The target is the lipocalin-like domain-containing protein from Flavobacterium.

Target sequence: MKKVLGLSLALAFFASCSDDDGPVDMGKLTRKWYQVSTEANGETEPYDENEVCGKDYIEFISGGTFKSVDVYDCDGTMPLMDTSTDTYTTSGHTITVGSGSNTGSVTVEKLNSNELKISYQDDWDGDGDEEKVIETYTSTP

Starting antibody Fv, with heavy (HC) and light (LC) chains each numbered sequentially: VH: QVQLQQSGDDLVKPGASVKLSCKASGYTITSYRMDWIKQRPGQGLEWIGRISPRTEKTYYNEIFKGKATLTVDISSSTAYIQLSSLSSEDSAVYFCARIRRRSGSLVYWGQGTSVTVSS VL: DIQMTQSPASLSASVGETVTITCRTSGDIRFELAWYQQKQGKSPQLLVYNAKNLKDGVPSRFSGSGSVTQYTLKISSLQPEDFGNYYCQHAKIQRSTFGGGTKVEIK

Structure prediction before any mutation:
Amino acid sequence: MKKVLGLSLALAFFASCSDDDGPVDMGKLTRKWYQVSTEANGETEPYDENEVCGKDYIEFISGGTFKSVDVYDCDGTMPLMDTSTDTYTTSGHTITVGSGSNTGSVTVEKLNSNELKISYQDDWDGDGDEEKVIETYTSTP
Amino acid sequence: QVQLQQSGDDLVKPGASVKLSCKASGYTITSYRMDWIKQRPGQGLEWIGRISPRTEKTYYNEIFKGKATLTVDISSSTAYIQLSSLSSEDSAVYFCARIRRRSGSLVYWGQGTSVTVSS
Amino acid sequence: DIQMTQSPASLSASVGETVTITCRTSGDIRFELAWYQQKQGKSPQLLVYNAKNLKDGVPSRFSGSGSVTQYTLKISSLQPEDFGNYYCQHAKIQRSTFGGGTKVEIK
């Protein structure tokens, strides 16, 4: 179950066959993350259609709060935001968002102070077969 | 204030083509993708396709390939759908709607344009 | 493509009743689901996104739930303005699919 995808709403895809993803420092997770791209099936979809007044982001907060922020409009230079919150836990390189029976998990493929890559399985192209989907985030706005 | 203003209703002949417009105001058109949705009288919503104004990349429901062509003119902040080889099945209300980036949901909708195909 | 099966196709209810509309999907859509209300002659209006998140301004008597292949819109204490058509949508950034709709009529 991949609740993070439903809550954070992935622009979905990038196929990766590589085992050479960089190191994972889970101590760097707690910050704002701005989506850069989604990869599946050898295709990359950039996340570059943000509002002019501010970018969408997710945030992992110490104590187990997960935020997803959608900038849906501008009031002049002020971003208007829809914010949803949930809880998260980590175990090894797995992030689980949600509680009870409504949880979703992703695998952390890369994590440092500048970059977060997460992966999950999804039938991204609708053909009935699940593919590995990779979402890439930057900590720089 | 975000608004999607669609062109006026059309009465067209079978076999002709029609081009409908959707003018966006109150936001920068390149910040969001635009959907087109068909609704025949008394029937449900049918997704036609999506266009990214920034890249002009298009995504179509397979059943509308060859029927619908989505375009955009960034300088006029206007999205277009062209429907070709019109027949009675094309008589419908056509909506444009702005996609919400993180959810894929459609928050802002145009008022709809009614196309009637008759001889 | 994901098939969206919405049920019931229509229902009749009185003001004050609670109604439930279901959207079943042919595959796991991972909460990528939205709900819309459409009044006759009007454009659809978003009620719920990400399966359970209520759009700002939508009354709290509306709620979304579900997971994997079965999603539900619940309308508690039905009001006169709630009669109309309801649609679910598999909401992805590259493509979309709508359910067949549910007409909610006054009994």

All structures and effects described here were computed, and none has been confirmed by experiment.

The first mutant combined HC S31T, R33N and R98M, and it came out behind the starting design in the prediction. HC R33, in CDR-H1, had formed salt bridges with the target's E45 and E49, whereas the shorter, neutral asparagine only grazed E49. HC S31 had hydrogen bonded to the target's backbone at N50 and rested against E51, while threonine leaned on E49 instead. In CDR-H3, methionine could not reproduce the hydrogen bond from HC R98 to the backbone of the target's Y72. The antibody shifted and found other contacts, but they did not compensate. Removing positive charge from an acidic surface was a plausible cause, although no single change could be blamed. The starting design remained the incumbent.

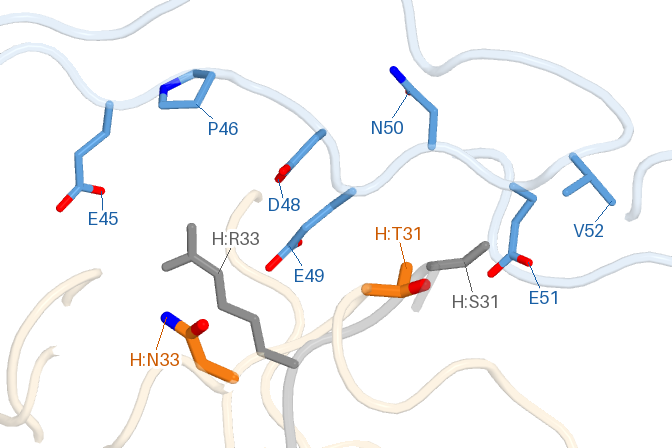
HC S31T and R33N near the target's E45, E49, N50 and E51, with old side chains in gray, new ones in orange and target residues in blue. Only one of the repeated predictions is pictured each time, with dashes for its possible hydrogen bonds; the text follows the consensus of the predictions, so the two can differ.

LC Q94R, in CDR-L3, gave a predicted gain. The glutamine had simply packed against the target's W124. Arginine kept that contact, lay against E45 and formed salt bridges with the target's E43, E45 and D125. Its long, positively charged side chain appeared well suited to a spot where acidic residues from a strand and a loop gather near an aromatic ring. Because the change was made alone, the gain could be assigned to it, and this mutant became the incumbent.

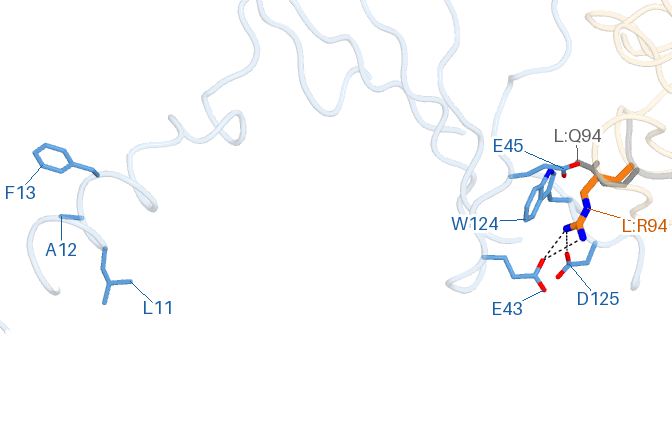
LC Q94R with the target's E43, E45, W124 and D125.

Combining HC Y32K and R33L with LC K92R led to a predicted loss. HC Y32 had packed against the target's E51 and Y72 while hydrogen bonding to E51 and to the backbone of V71 and Y72. Lysine still reached E51 and made backbone hydrogen bonds, but lost the contacts with Y72. Leucine at HC 33 kept the packing on the target's E49 without the salt bridges to E45 and E49. LC R92 preserved the salt bridge to the target's D122 and added a hydrogen bond to the backbone of D123. The CDR-H1 changes therefore seemed the likelier cause, and the set was dropped.

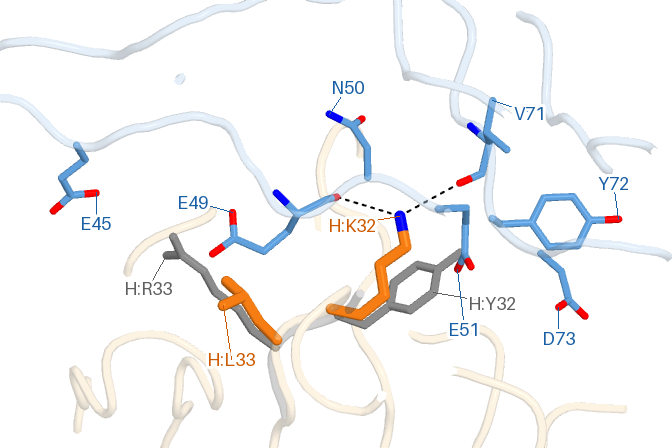
HC Y32K and R33L near the target's E45, E49, E51, V71 and Y72.

HC R54D, in CDR-H2, came out about level with the incumbent in the prediction. The arginine had packed on the target's D48 and E49 and hydrogen bonded to the backbone of D48. Aspartate gave this up and placed a negative charge near D48, which would ordinarily be unfavorable. However, HC R33 and R101 both picked up contacts with that target residue, perhaps offsetting the cost. The incumbent stayed.

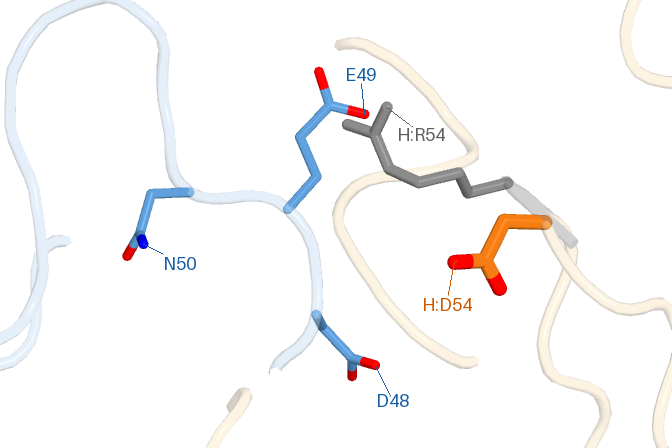
HC R54D beside the target's D48, E49 and N50.

HC R54W likewise made no appreciable predicted difference. Tryptophan only brushed the target's P46, Y47 and E49, while nearby CDR-H1 residues rearranged their contacts to engage D48 and E49. Since both an acid and a bulky aromatic were tolerated, the arginine's contacts seemed dispensable, an example of a residue touching the target without being essential. HC R54 was retained.

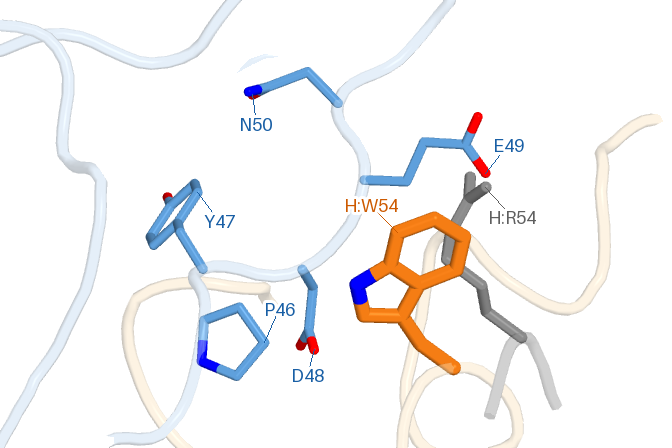
HC R54W beside the target's loop and adjoining strand, from P46 to N50.

A mutant carrying HC T30V, S31I and S52D fell far behind in the prediction. In the incumbent, HC T30 had lightly touched the target's E49, HC S31 had hydrogen bonded to the backbone of N50, and HC S52 had hydrogen bonded to E49. The mutant could not be placed reliably on the target, so its contacts were unknown. Swapping small hydroxyl side chains for hydrophobic ones, while putting an acid near E49, may have made a poor match for this polar loop. None of the changes was kept.

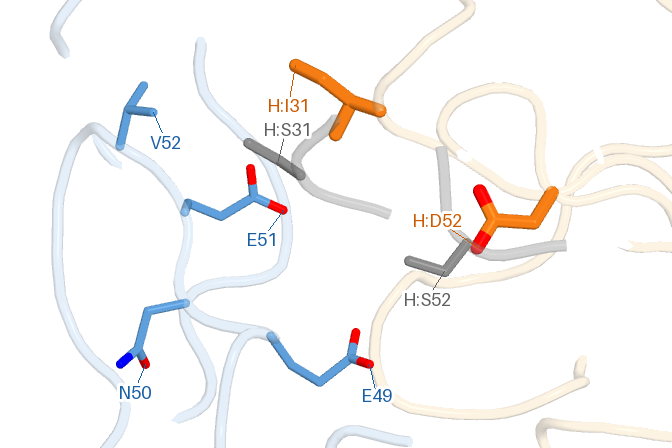
HC S31I and S52D with the target's E49, N50, E51 and V52.

HC R100G produced a large predicted loss. This CDR-H3 arginine had packed against the target's strand residues D70 and D82 and formed salt bridges with both. With glycine in its place, no dependable binding arrangement emerged. Glycine removes both charge and bulk and can also loosen a loop, so the precise cause was uncertain. Still, a lone change with so large an effect marked HC R100 as a likely anchor, and it stayed in the incumbent.

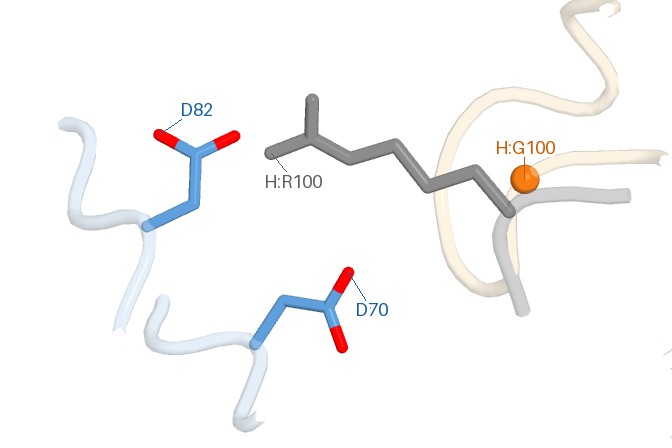
HC R100G opposite the target's D70 and D82.

The combination of HC S31N, Y59S and R101T also came out far behind in the prediction. HC R101 had formed a salt bridge with the target's D56, packed on E49 and N50, and hydrogen bonded to the backbone of E49 and V71. HC Y59 had hydrogen bonded to the target's E45, and HC S31 to the backbone of N50. The mutant's position on the target was too uncertain to interpret. Threonine and serine probably lacked the reach of the arginine and tyrosine they replaced, but the effects could not be separated, and the mutant was discarded.

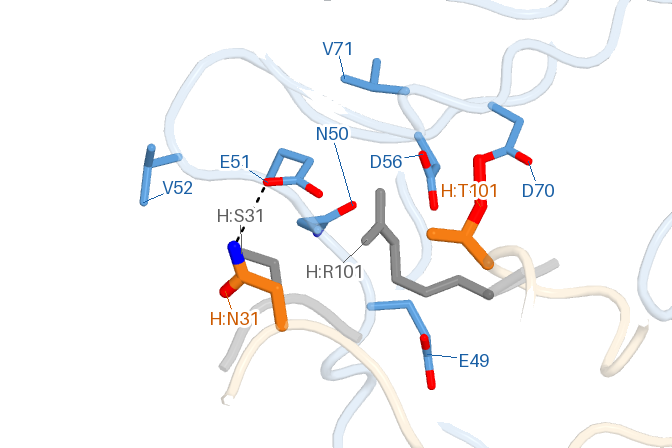
HC R101T and S31N near the target's E49, N50, D56 and V71.

HC S103D and V107L together with LC R30Y came out ahead in the prediction. In CDR-H3, HC V107 had made no stable contact, whereas the longer leucine packed against the target's Y72, a good hydrophobic partner. HC 103 had no lasting contact as either serine or aspartate. In CDR-L1, LC R30 gave up a hydrogen bond to the backbone of the target's Q121, and tyrosine only skimmed K3. The antibody also shifted, bringing HC T30 and S31 into hydrogen bonds with the target's E49 and HC R33 into a salt bridge with D48. The leucine offered the most direct explanation, but it was never tested alone. All three changes were carried into the new incumbent.

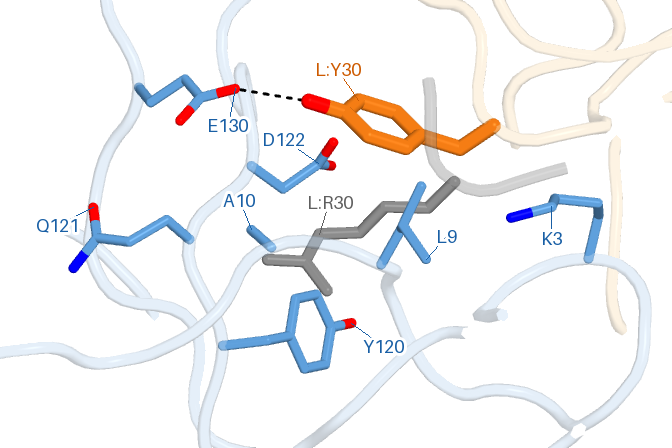
LC R30Y with the target's K3, Q121, D122 and E130.

A large predicted loss followed from HC R98D and R101E with LC D56N. HC R101 had been nestled along the target's Y47 to N50, with a salt bridge to the target's D56. In the mutant the antibody moved, and the glutamate ended up near the like charges of the target's D70 and D82. Aspartate at HC 98 lost the hydrogen bond to the backbone of the target's Y72. LC D56N removed a negative charge near the target's D82, but also gave up a hydrogen bond to Y72. Reversing the CDR-H3 charges against this acidic face was the most plausible cause, and the incumbent was unchanged.

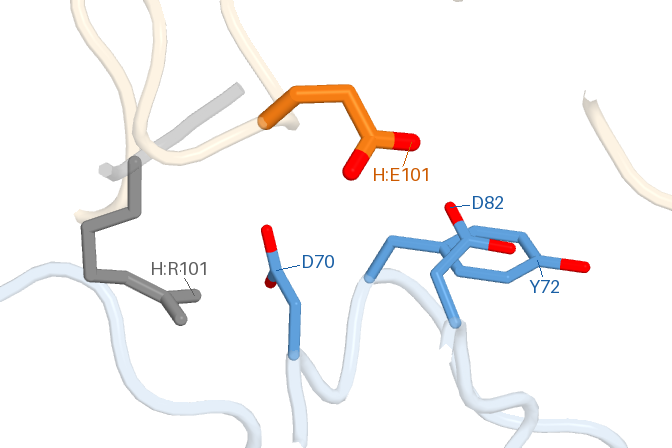
HC R101E near the target's D70, Y72 and D82, with the old binder laid onto the new pose.

HC I29L left the prediction essentially unchanged. Neither isoleucine nor leucine at this CDR-H1 position made a persistent contact with the target. A conservative exchange between similar hydrophobic residues had little evident means of affecting the interface, and it was not adopted.

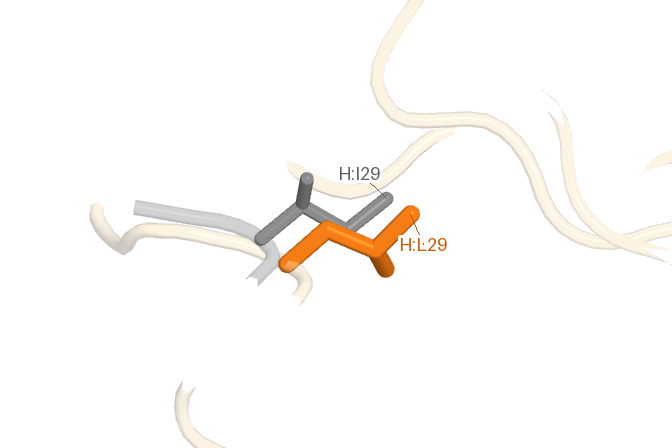
HC I29L, with no target residue close enough to be drawn.

The mutant with HC S31G, HC R100N and LC Y30F finished far behind in the prediction. It yielded no trustworthy model of the complex. HC S31 had hydrogen bonded to the backbone of the target's E49, and LC Y30 had been only in glancing contact with K3. Neutral asparagine could not supply the salt bridges from HC R100 to the target's D70 and D82. Given the earlier result with glycine at that position, this was the leading suspect, though the other changes may have contributed. The set was rejected.

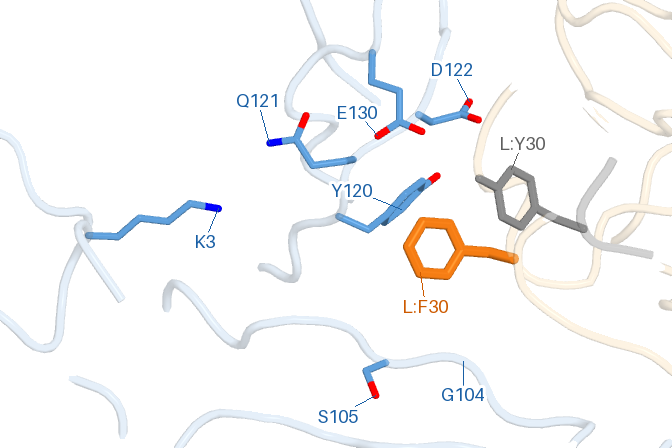
LC Y30F near the target's K3, Q121 and D122.

HC R102E, in CDR-H3, came out roughly even in the prediction. The arginine had formed a salt bridge with the target's D70 and a hydrogen bond to the backbone of V69. Glutamate sat near the like charge of D70, yet still packed against it, made a backbone hydrogen bond with it and hydrogen bonded to the target's S68. These contacts may have balanced the repulsion. Evidently not every arginine in this loop needed its charge, although the incumbent kept HC R102.

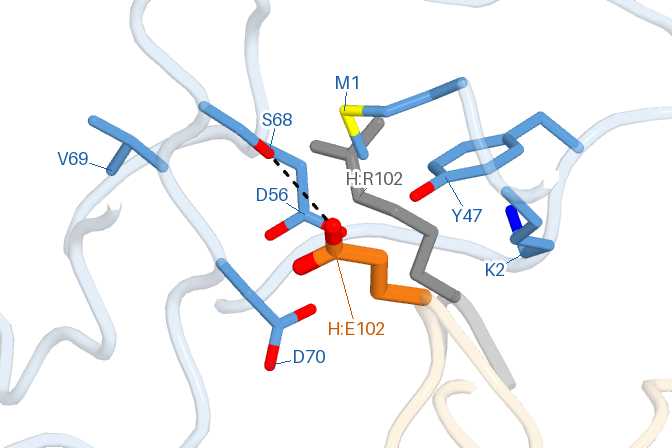
HC R102E with the target's S68, V69 and D70.

HC S52T with LC I29V and K55S brought a large predicted loss. The first two were mild substitutions: HC 52 just touched the target's D48 before and after, and LC 29 had no steady contact in either form. LC K55, in CDR-L2, had lain against the target's Y72 and formed a salt bridge with D82, and the short serine did neither. The antibody shifted, and CDR-H1 lost hydrogen bonds to the target's E49 and V71. Losing the lysine was the clearest explanation, though indirect effects of the other changes remained possible. Nothing was carried forward.

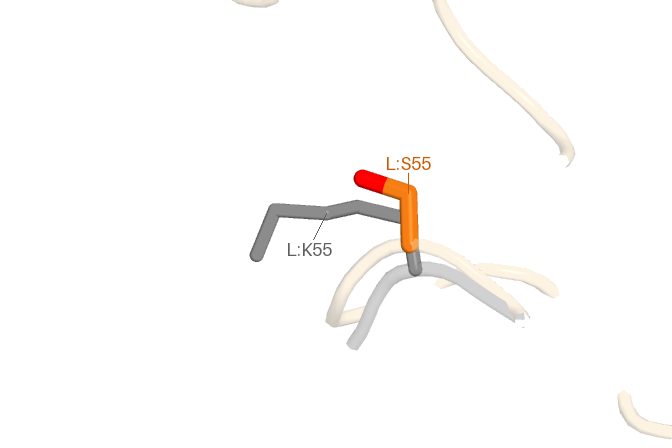
LC K55S, with the old binder laid onto the new pose and no target residue close enough to be drawn.

With HC S31Y, HC R102Y and LC Y30D, the design landed far behind in the prediction. No reliable placement was found to show what became of the hydrogen bond from HC S31 to the backbone of the target's E49, or of the contacts from HC R102 to V69 and D70. Loss of positive charge at HC 102 was an unconvincing explanation by itself, since glutamate had been tolerated there. The bulky tyrosines may have crowded the interface, or the acid at LC 30, previously a marginal contact, may have been unwelcome. The incumbent was retained.

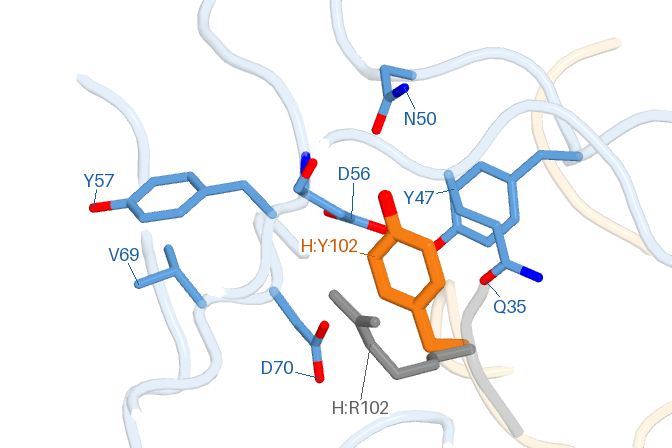
HC R102Y near the target's Y47, D56, V69 and D70, with the mutant laid onto the earlier design's pose.

HC Y108W with LC Y30T and K52I resulted in a predicted loss. HC Y108, in CDR-H3, had hydrogen bonded to the target's D73, while tryptophan, which lacks the hydroxyl, made only faint contact with Y72 and D73. LC T30 packed on the target's L9, and LC 52 had no stable contact before or after. Elsewhere, HC K57 lost its salt bridge to the target's E45 and LC D56 its hydrogen bond to Y72. These lost polar contacts probably outweighed the new packing, and the mutant was set aside.

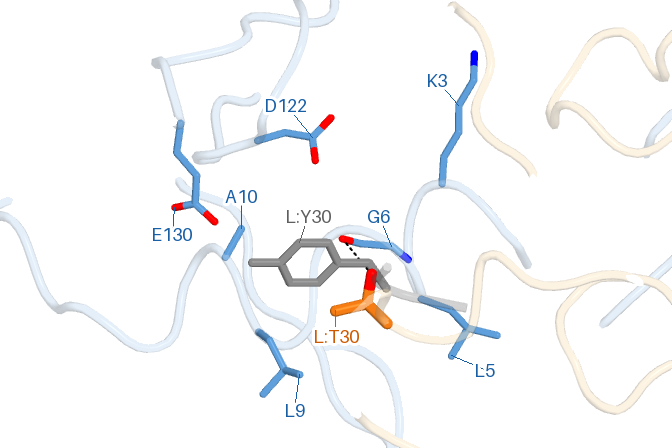
LC Y30T near the target's K3, L5, G6 and L9.

The best design overall carried HC S103D and V107L with LC R30Y and Q94R. It came out far ahead of the starting design in the prediction, with a modelled interface of moderate confidence.

Final sequence: VH: QVQLQQSGDDLVKPGASVKLSCKASGYTITSYRMDWIKQRPGQGLEWIGRISPRTEKTYYNEIFKGKATLTVDISSSTAYIQLSSLSSEDSAVYFCARIRRRDGSLLYWGQGTSVTVSS VL: DIQMTQSPASLSASVGETVTITCRTSGDIYFELAWYQQKQGKSPQLLVYNAKNLKDGVPSRFSGSGSVTQYTLKISSLQPEDFGNYYCQHAKIRRSTFGGGTKVEIK

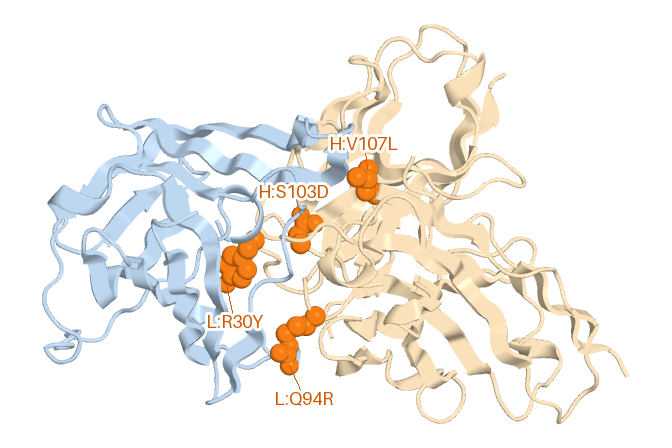
The whole final complex, with the target in pale blue, the binder in pale orange and side chains that differ from the start as orange spheres.

Overall, the predictions favored long, positively charged side chains aimed at particular acidic patches on the target. The firmest evidence was for arginine at HC 100, facing the target's D70 and D82, and at LC 94, beside E45, W124 and D125. Combined changes also supported keeping HC R101 near the target's D56, HC R33 near E45 and D48, and LC K55 near D82. Around the target's Y72, the favored arrangement was packing from HC Y32 and L107, a backbone hydrogen bond from HC R98, and a hydroxyl from HC Y108 reaching the adjacent D73. Small polar residues at HC 30, 31 and 52 appeared to suit the target's loop around E49, though none was tested alone.

The predictions argued against shortening, neutralizing or reversing the key basic residues, and against crowding that loop with bulky or hydrophobic side chains. Positive charge was not required everywhere, since HC 54 and HC 102 each tolerated an acid. What this target appeared to want was charge in the right places, supported by close packing around Y72.